User: The target is a DNA-binding response regulator of the OmpR family, from Actinomycetes.

Target: MRALLRRHDDGPPTLDLGERWLDVAGRRVVGGAEGPVELSGRECQLLHLFASHPRHVLTRDELRRRVFEDADSPGAVDTYVYYLRRKLGRGVVRTVRGLGYQMGSA

Starting antibody Fv, numbered sequentially along each chain: VH: QVQLVQSGAEVKKPGSSVKVSCKSSGGSIRSYWISWVRQAPGQGLDWMGGIIAKFRDTAYAQKFQGRVTISADIFSNTAYMELNSLTSEDTAVYFCARALEEHENDVLAVWGQGTTVTVSS VL: QSALTQPPAVSGTPGQRVTISCSGSDSNSASYEVNWYQQFPGTAPKLLIYSNNYRPSVVPDRFSGSKSGTSASLAISGLQSEDEAEYYCAASDNNSFVIVFGGGTQLTVL

Computed backbone of the complex, before any changes:
């Protein structure tokens, strides 16, 4: 049963992205061939939300409410999805035309 | 409604450079990828690269890396493609194209009329 | 790095249905979306089908697209003489913002 109770030395868990893992506390994606990928706080929050709901299509309004604040621009969701794709590969987040975004293949 | 109008035909000597312009009317290029695609006589479409001015970001096909520079001027609503060290193999029609959706690069919805570049020795 | 393979030529007779294939190299090509362009001689390409099977409203409904695994197909039903053109598939690489075109297929209407 130790596998079910395994933790990162009492730190937050890593989330499986498929071929790589999100280290939430470290704000980075690890396990890729080119080494760790550092994320900003907002990039990490956004990816964390996608990775936590991998089968859900998340609308721009829902993403805005859960990741971004009132001071953020109306286009912040699309901007940070672009930043994630640039850092992690175009396929990390999937566009669902007319609806929003969904976790892709990392 | 969105239209892309390219600069006129060019005749160039080997070893020189060419810069082709692509002016958008009916909509800003700022948030859209603008791609450059060439077609040599009797050949297929060959994607060279693109730019998204909002993020000051570019992507280039490996074949053209180091020889092509793509830029944009948001104020004039114009994208540019400069190809240097020209050879006769660069003789082609050069197209610009704007992506269908903001921030997405994959669907080339609006095309310029093309610019013929002839490299003659 | 992905390649898209198209047959170099396809022919049909007026009124028939023809298909043009577009096959990606293995593994990663199954997950990307395919777009189709039509090009008449001396003109710019025109978007025909996008995201595998979406058709712009200005494109006649006898054009349709599909994708299964690594293979995509453009179908033209009720073939007409004005459909004689070059057809290209294209996709973006899932790892980058690079666009790849297939080699093109010349459609001849007999």

Model: All structures and outcomes here are computed predictions, unverified by measurement.

User: VH E101 forms a salt bridge with target R97, VH N105 hydrogen-bonds to target R90, and VL F97 rests against target Y82, R86 and R90. Does VH E101D + VH N105D + VL F97Y hurt binding?

Model: Yes, predicted binding falls far below the starting design's, which remains the baseline. This candidate cannot be placed reliably on the target, so contacts cannot show which substitution is responsible.

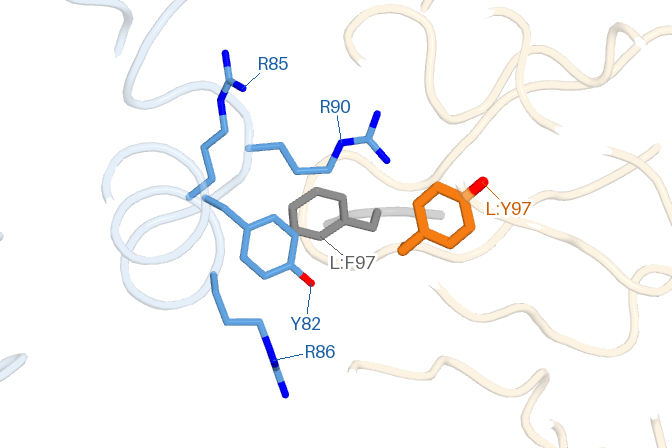
VL F97Y near target Y82, R86 and R90, with the old side chain gray, the new one orange and target residues blue. In every panel, a dashed line is a polar contact in that particular model; the text follows the consensus of the predictions, so the two can differ.

User: Could VH E102P + H103I + N105P boost affinity? E102 has no stable partner, H103 lies against target D78, and N105 hydrogen-bonds to target R90.

Model: Yes, predicted binding improves, and this becomes the baseline. VH I103 spans target D78, V81 and Y82, VH P105 lies against target R90, and VH P102 grazes target D78. VL S92 gains a hydrogen bond to target R90, while VL N94 loses its backbone bonds. Isoleucine plausibly suits this partly nonpolar helix surface, and the prolines may stiffen CDR-H3, but their contributions cannot be separated.

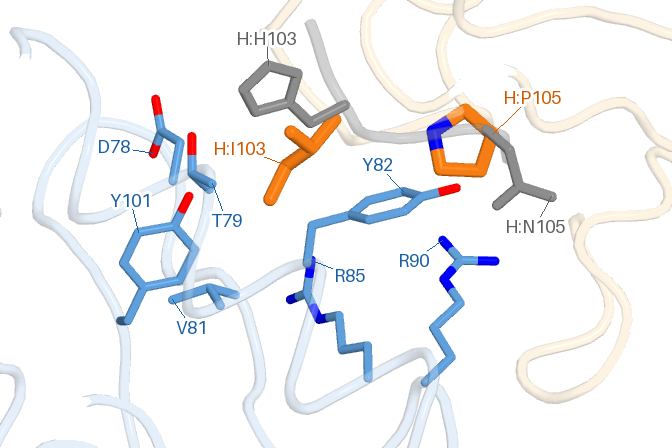
VH H103I + N105P near target D78, V81, Y82 and R90.

User: VH D57 bonds to target Y82 and R86, VH I103 covers that helix patch, and VL S92 hydrogen-bonds to target R90. What happens with VH D57G + VH I103R + VL S92I?

Model: Predicted binding decreases sharply, so the baseline stands. No dependable binding geometry emerges. Removing two polar partners while putting arginine on an arginine-rich surface could account for it.

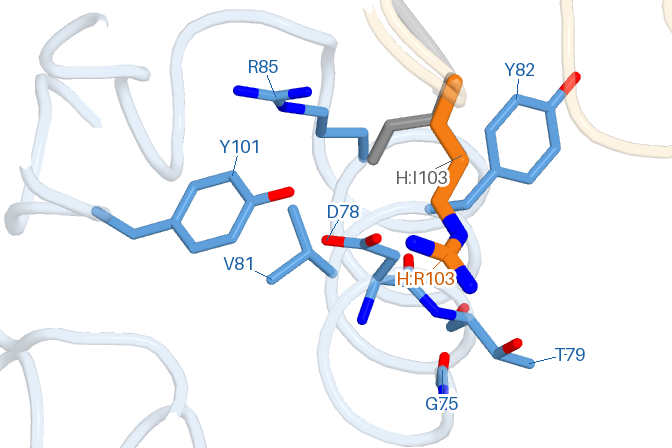
VH I103R, overlaid on the baseline's pose, near target D78, V81, Y82 and R85.

User: Rate VH E101D + I103V + P105D: helps, hurts, or neutral? E101 pairs with target R97, I103 covers target D78, V81 and Y82, and P105 leans on target R90.

Model: It hurts predicted binding and is dropped. VH D101 keeps the salt bridge and VH D105 makes one with target R90, but VH V103 reaches only target Y82. Hydrogen bonds from VH F55 to target R86 and VL S92 to target R90 also disappear. The added charge pair apparently cannot make up for a looser fit.

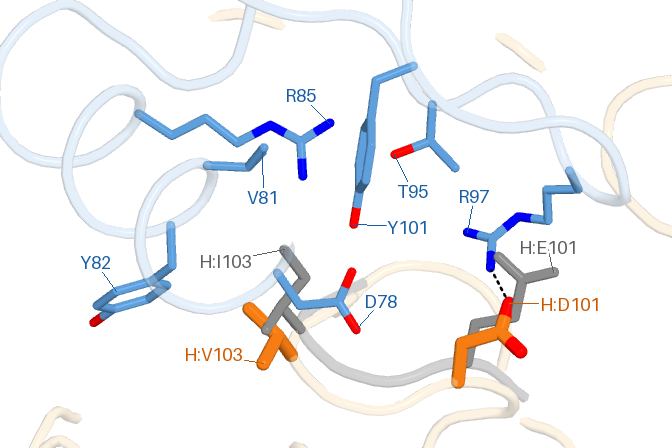
VH E101D + I103V near target D78, V81, Y82 and R97.

User: What verdict would you give VL F97Y alone? In the baseline, this CDR-L3 phenylalanine touches only target R90.

Model: Favourable; predicted binding goes up, and the tyrosine joins the baseline. It contacts both target Y82 and R90, and VL N94 regains its backbone hydrogen bond with target G91. The hydroxyl probably extends the ring's reach while preserving its packing. The first candidate also carries this substitution, showing how a losing combination can hide a useful change.

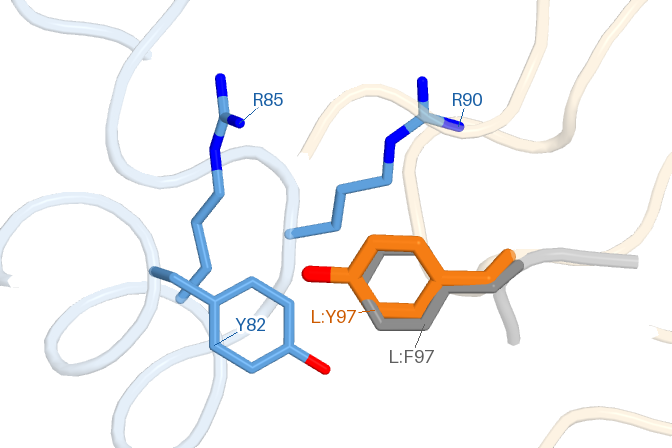
VL F97Y near target Y82, R85 and R90.

User: Does VL S51N + S92L + Y97D hurt binding? The serines hydrogen-bond to target R97 and R90 respectively, and Y97 sits against target Y82 and R90.

Model: Yes, it hurts modelled binding, and the baseline holds. VL N51 keeps its hydrogen bond, but VL L92 only packs against target R90, and VL D97 scarcely reaches that arginine. VL D93 and N94 lose their backbone bonds. CDR-L3 seems to depend on ring packing and hydrogen bonds that a negative charge cannot replace.

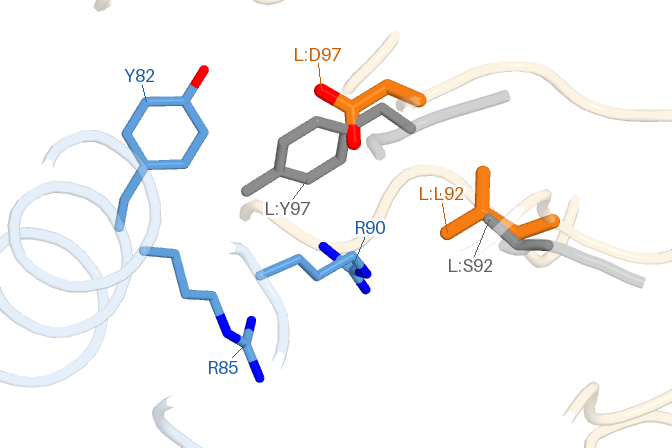
VL S92L + Y97D near target Y82, R85 and R90.

User: Could VH E101D alone boost affinity? The glutamate forms a salt bridge with target R97.

Model: No, predicted binding stays level, so the baseline keeps glutamate. Aspartate makes the same salt bridge, suggesting that the flexible arginine accommodates either length of acid.

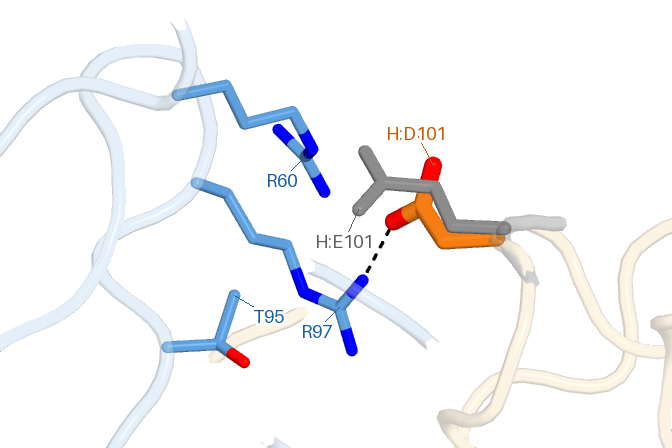
VH E101D near target R60, T95 and R97.

User: VH P102 grazes target D78, and VL S92 hydrogen-bonds to target R90. What happens with VH P102K + VL S92G?

Model: Computed binding decreases, and neither substitution is kept. The lysine hardly engages target D78, the glycine has no lasting contact, and VH D106 loses its salt bridge with target R97. The missing hydroxyl or more flexible loops could be responsible.

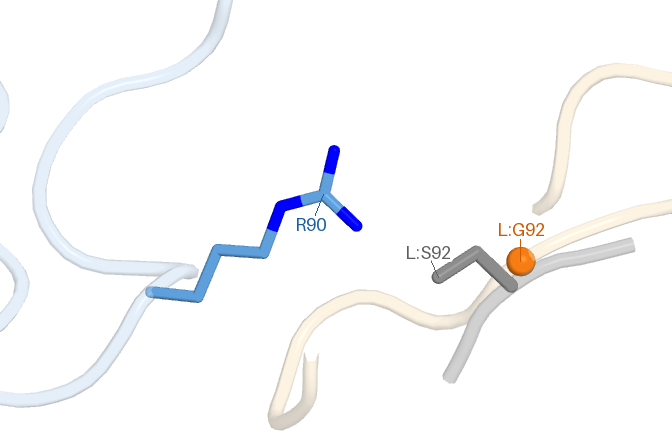
VL S92G near target R90.

User: Rate VH S31D + E101D: helps, hurts, or neutral? S31, in CDR-H1, has no stable contact, while E101 pairs with target R97.

Model: It helps predicted binding, and both enter the baseline. VH D101 keeps the salt bridge and VH D31 finds no partner, so contacts do not explain the gain. Since VH E101D alone is neutral, VH S31D or the combination probably matters, perhaps through longer-range attraction to this positively charged site.

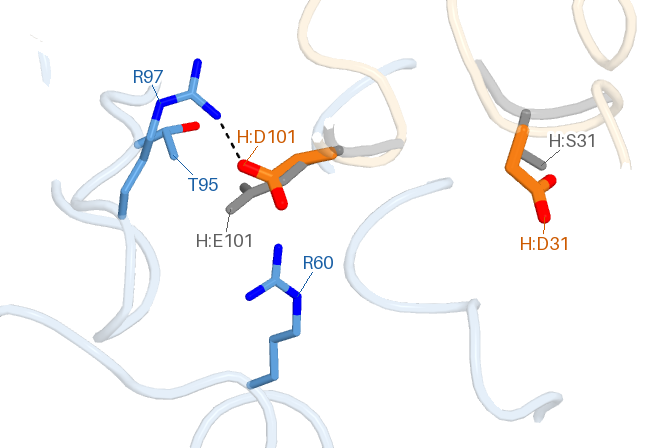
VH S31D + E101D, shown with target R60, T95 and R97.

User: What verdict would you give VH P102S + VH D106Y + VL D93E? VH P102 skims target D78, VH D106 forms salt bridges with target R90 and R97, and VL D93 has a backbone hydrogen bond with target R90.

Model: Unfavourable; predicted binding drops steeply, and the baseline stays. VH S102 hydrogen-bonds to target D78 and VH Y106 to target R90, but both salt bridges vanish and VL E93 disengages. Losing an acid that holds two arginines is a plausible cause, though this candidate does not isolate it.

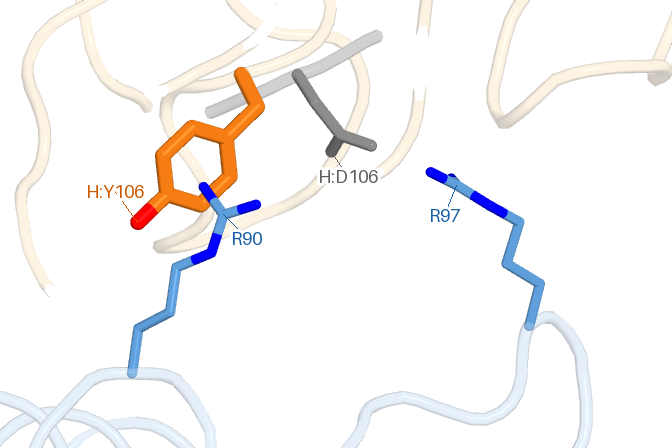
VH D106Y near target R90 and R97.

User: Does VH D106S + VL D93Y hurt binding? Again, the first aspartate bridges target R90 and R97, and the second has a backbone bond with target R90.

Model: Yes, predicted binding suffers badly, and the candidate is set aside. VL Y93 preserves the backbone bond, whereas VH S106 only brushes target R90. This strengthens the inference that the charge of VH D106 matters, although VL 93 changes in both candidates.

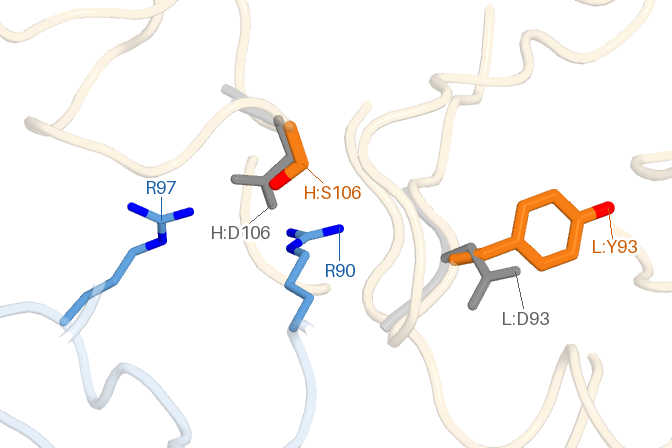
VH D106S + VL D93Y near target R90 and R97.

User: Could VH A109D + VL S31G boost affinity? These residues, in CDR-H3 and CDR-L1, make no consistent target contact.

Model: No, binding is expected to stay level, leaving the baseline unchanged. Neither replacement engages the target, so extra negative charge apparently does not help everywhere.

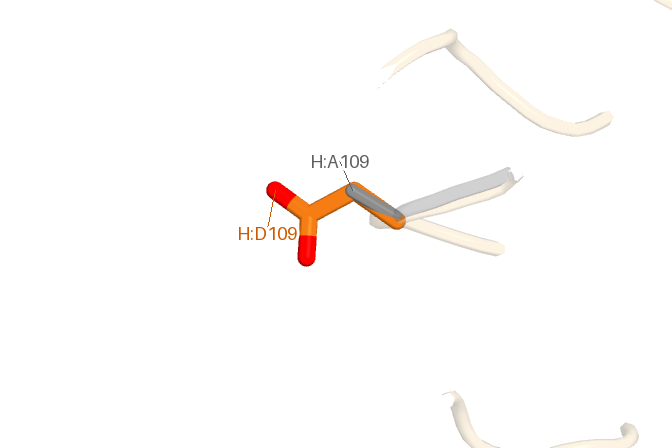
VH A109D, with no target residue close enough to draw.

User: VL A30 and S31 both lack a stable target partner. What happens with VL A30G + S31G?

Model: Predicted binding stays put, as does the baseline. The glycines find no partner either, though VH F55 picks up packing against target R86. These CDR-L1 side chains seem to contribute little.

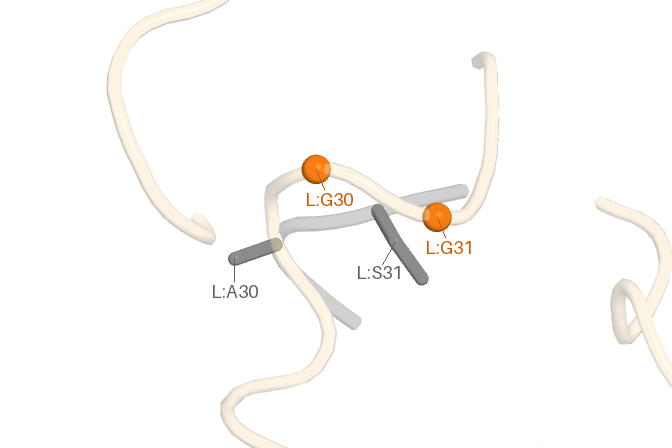
VL A30G + S31G, with the baseline overlaid on the new pose and no target residue near enough to draw.

User: Rate VH R56D + VL Y54Q: helps, hurts, or neutral? VH R56 has no lasting contact, and VL Y54 just brushes target R97.

Model: Neutral in the prediction, so neither is carried forward. Both new residues stay free of the target, and VH F55 again adds packing against target R86. Even a charge reversal is tolerated, probably because these positions are peripheral.

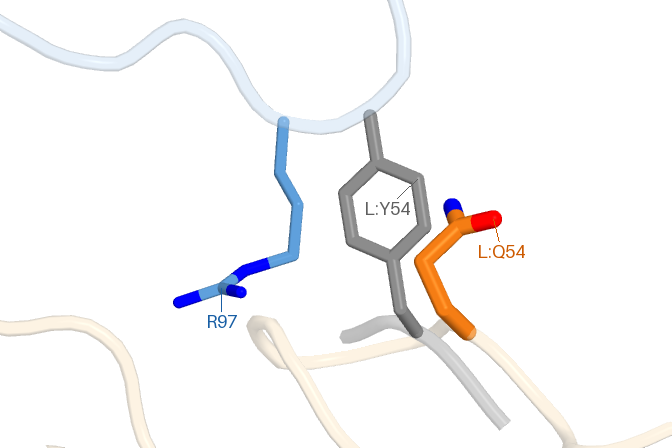
VL Y54Q near target R97.

User: What verdict would you give VH E104Y + VL N94F? VH E104 forms a salt bridge with target R85 and hydrogen-bonds to target T95, while VL N94 pairs backbone to backbone with target G91.

Model: Unfavourable; predicted binding falls a long way, and the baseline remains. The modelled placement is too uncertain to assign contacts. Bulky rings may fit these polar sites poorly, and tyrosine cannot supply glutamate's charge.

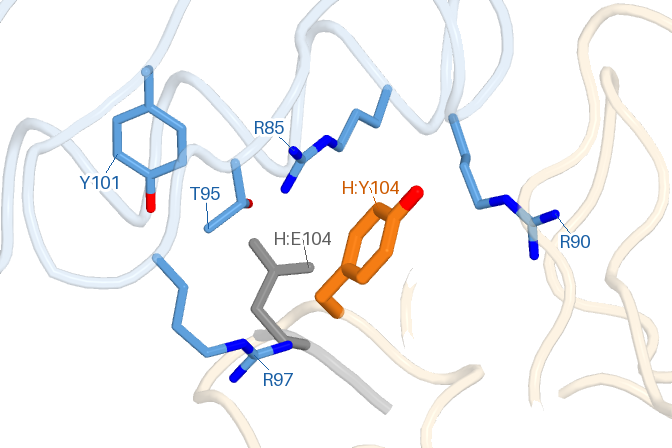
VH E104Y, shown with target R85, T95 and Y101.

User: Does VH D31S + VH I103V + VL Y97F hurt binding? VH D31 has no stable partner, VH I103 covers target D78, V81 and Y82, and VL Y97 meets target Y82 and R90.

Model: Yes, computed binding is much weaker, so nothing is kept. VH V103 misses target V81. VL F97 touches target Y82, R86 and R90, but VH F55 and VL D93 lose backbone hydrogen bonds. Shortening the isoleucine while undoing two adopted substitutions probably compounds several losses.

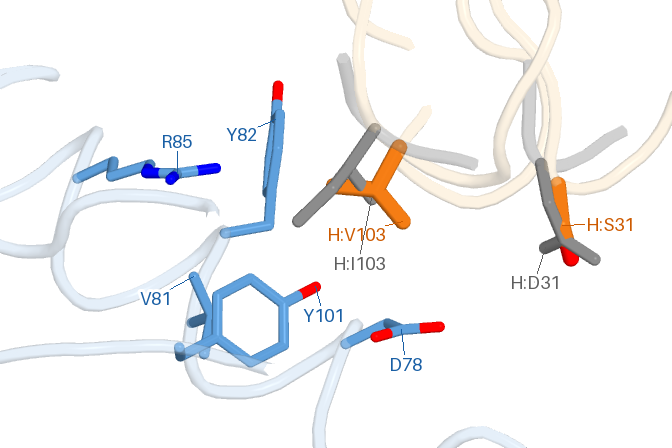
VH D31S + I103V, shown with target D78, V81 and Y82.

User: Could VH P105K boost affinity? The proline rests against target R90.

Model: No, it greatly reduces predicted binding, and proline stays. Lysine makes no stable contact, VH F55 and VL N94 lose backbone bonds, and VL Y97 leaves target Y82. A positive charge beside target R90 is likely repelled, and removing proline may also loosen the loop.

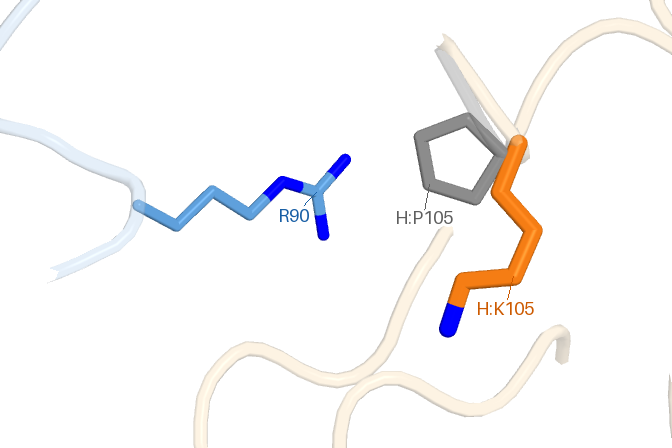
VH P105K near target R90.

User: VH I103 covers target D78, V81 and Y82, and VH V107 lies against target R97. What happens with VH I103V + V107I?

Model: Predicted binding decreases sharply, and the baseline holds. VH V103 retains only target Y82, VH I107 scarcely meets target R97, and VH I52 and D57 stop packing against target Y82. Every candidate with VH V103 loses target V81 and fares worse, suggesting that isoleucine's extra carbon matters, though valine is never tested alone.

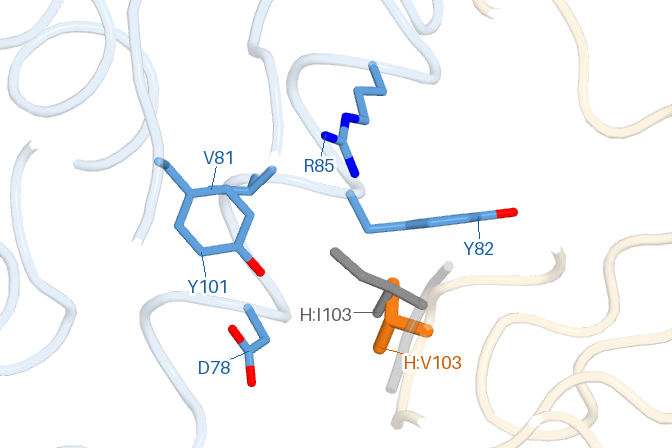
VH I103V near target D78, V81 and Y82.

User: Which design is best overall?

Model: The baseline carrying VH S31D + E101D + E102P + H103I + N105P and VL F97Y. It is predicted to bind far better than the starting design, with a confidently modelled interface.

Its sequence: VH: QVQLVQSGAEVKKPGSSVKVSCKSSGGSIRDYWISWVRQAPGQGLDWMGGIIAKFRDTAYAQKFQGRVTISADIFSNTAYMELNSLTSEDTAVYFCARALDPIEPDVLAVWGQGTTVTVSS VL: QSALTQPPAVSGTPGQRVTISCSGSDSNSASYEVNWYQQFPGTAPKLLIYSNNYRPSVVPDRFSGSKSGTSASLAISGLQSEDEAEYYCAASDNNSYVIVFGGGTQLTVL

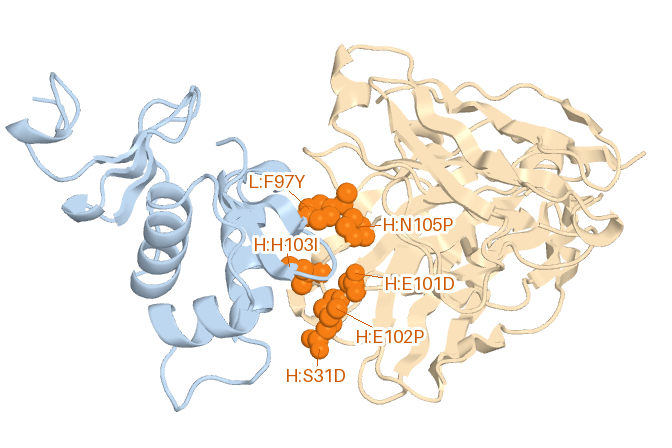
The whole final complex, with the target pale blue, the binder pale orange and side chains that differ from the start as orange spheres.

User: What does this target want from a binder?

Model: The predictions favour close packing around target Y82, surrounded by acids that meet the target's arginines. VH I52, F55 and I103 and VL Y97 supply the packing, with isoleucine at VH 103 also reaching target V81 and tyrosine preferred to phenylalanine at VL 97. Among the acids, VH D57 meets target R86, VH E104 meets target R85, VH D106 bridges target R90 and R97, and either acid at VH 101 pairs with target R97. Around target R90, they favour proline at VH 105, a small hydrogen-bonding serine at VL 92 and intact CDR-L3 backbone bonds. Aspartate at VH 31 may help indirectly.

They disfavour lysine at VH 105 and, judging only from combined substitutions, removing the acids at VH 57, 104 or 106, shortening or charging VH I103, and replacing the ring at VL 97 with an acid.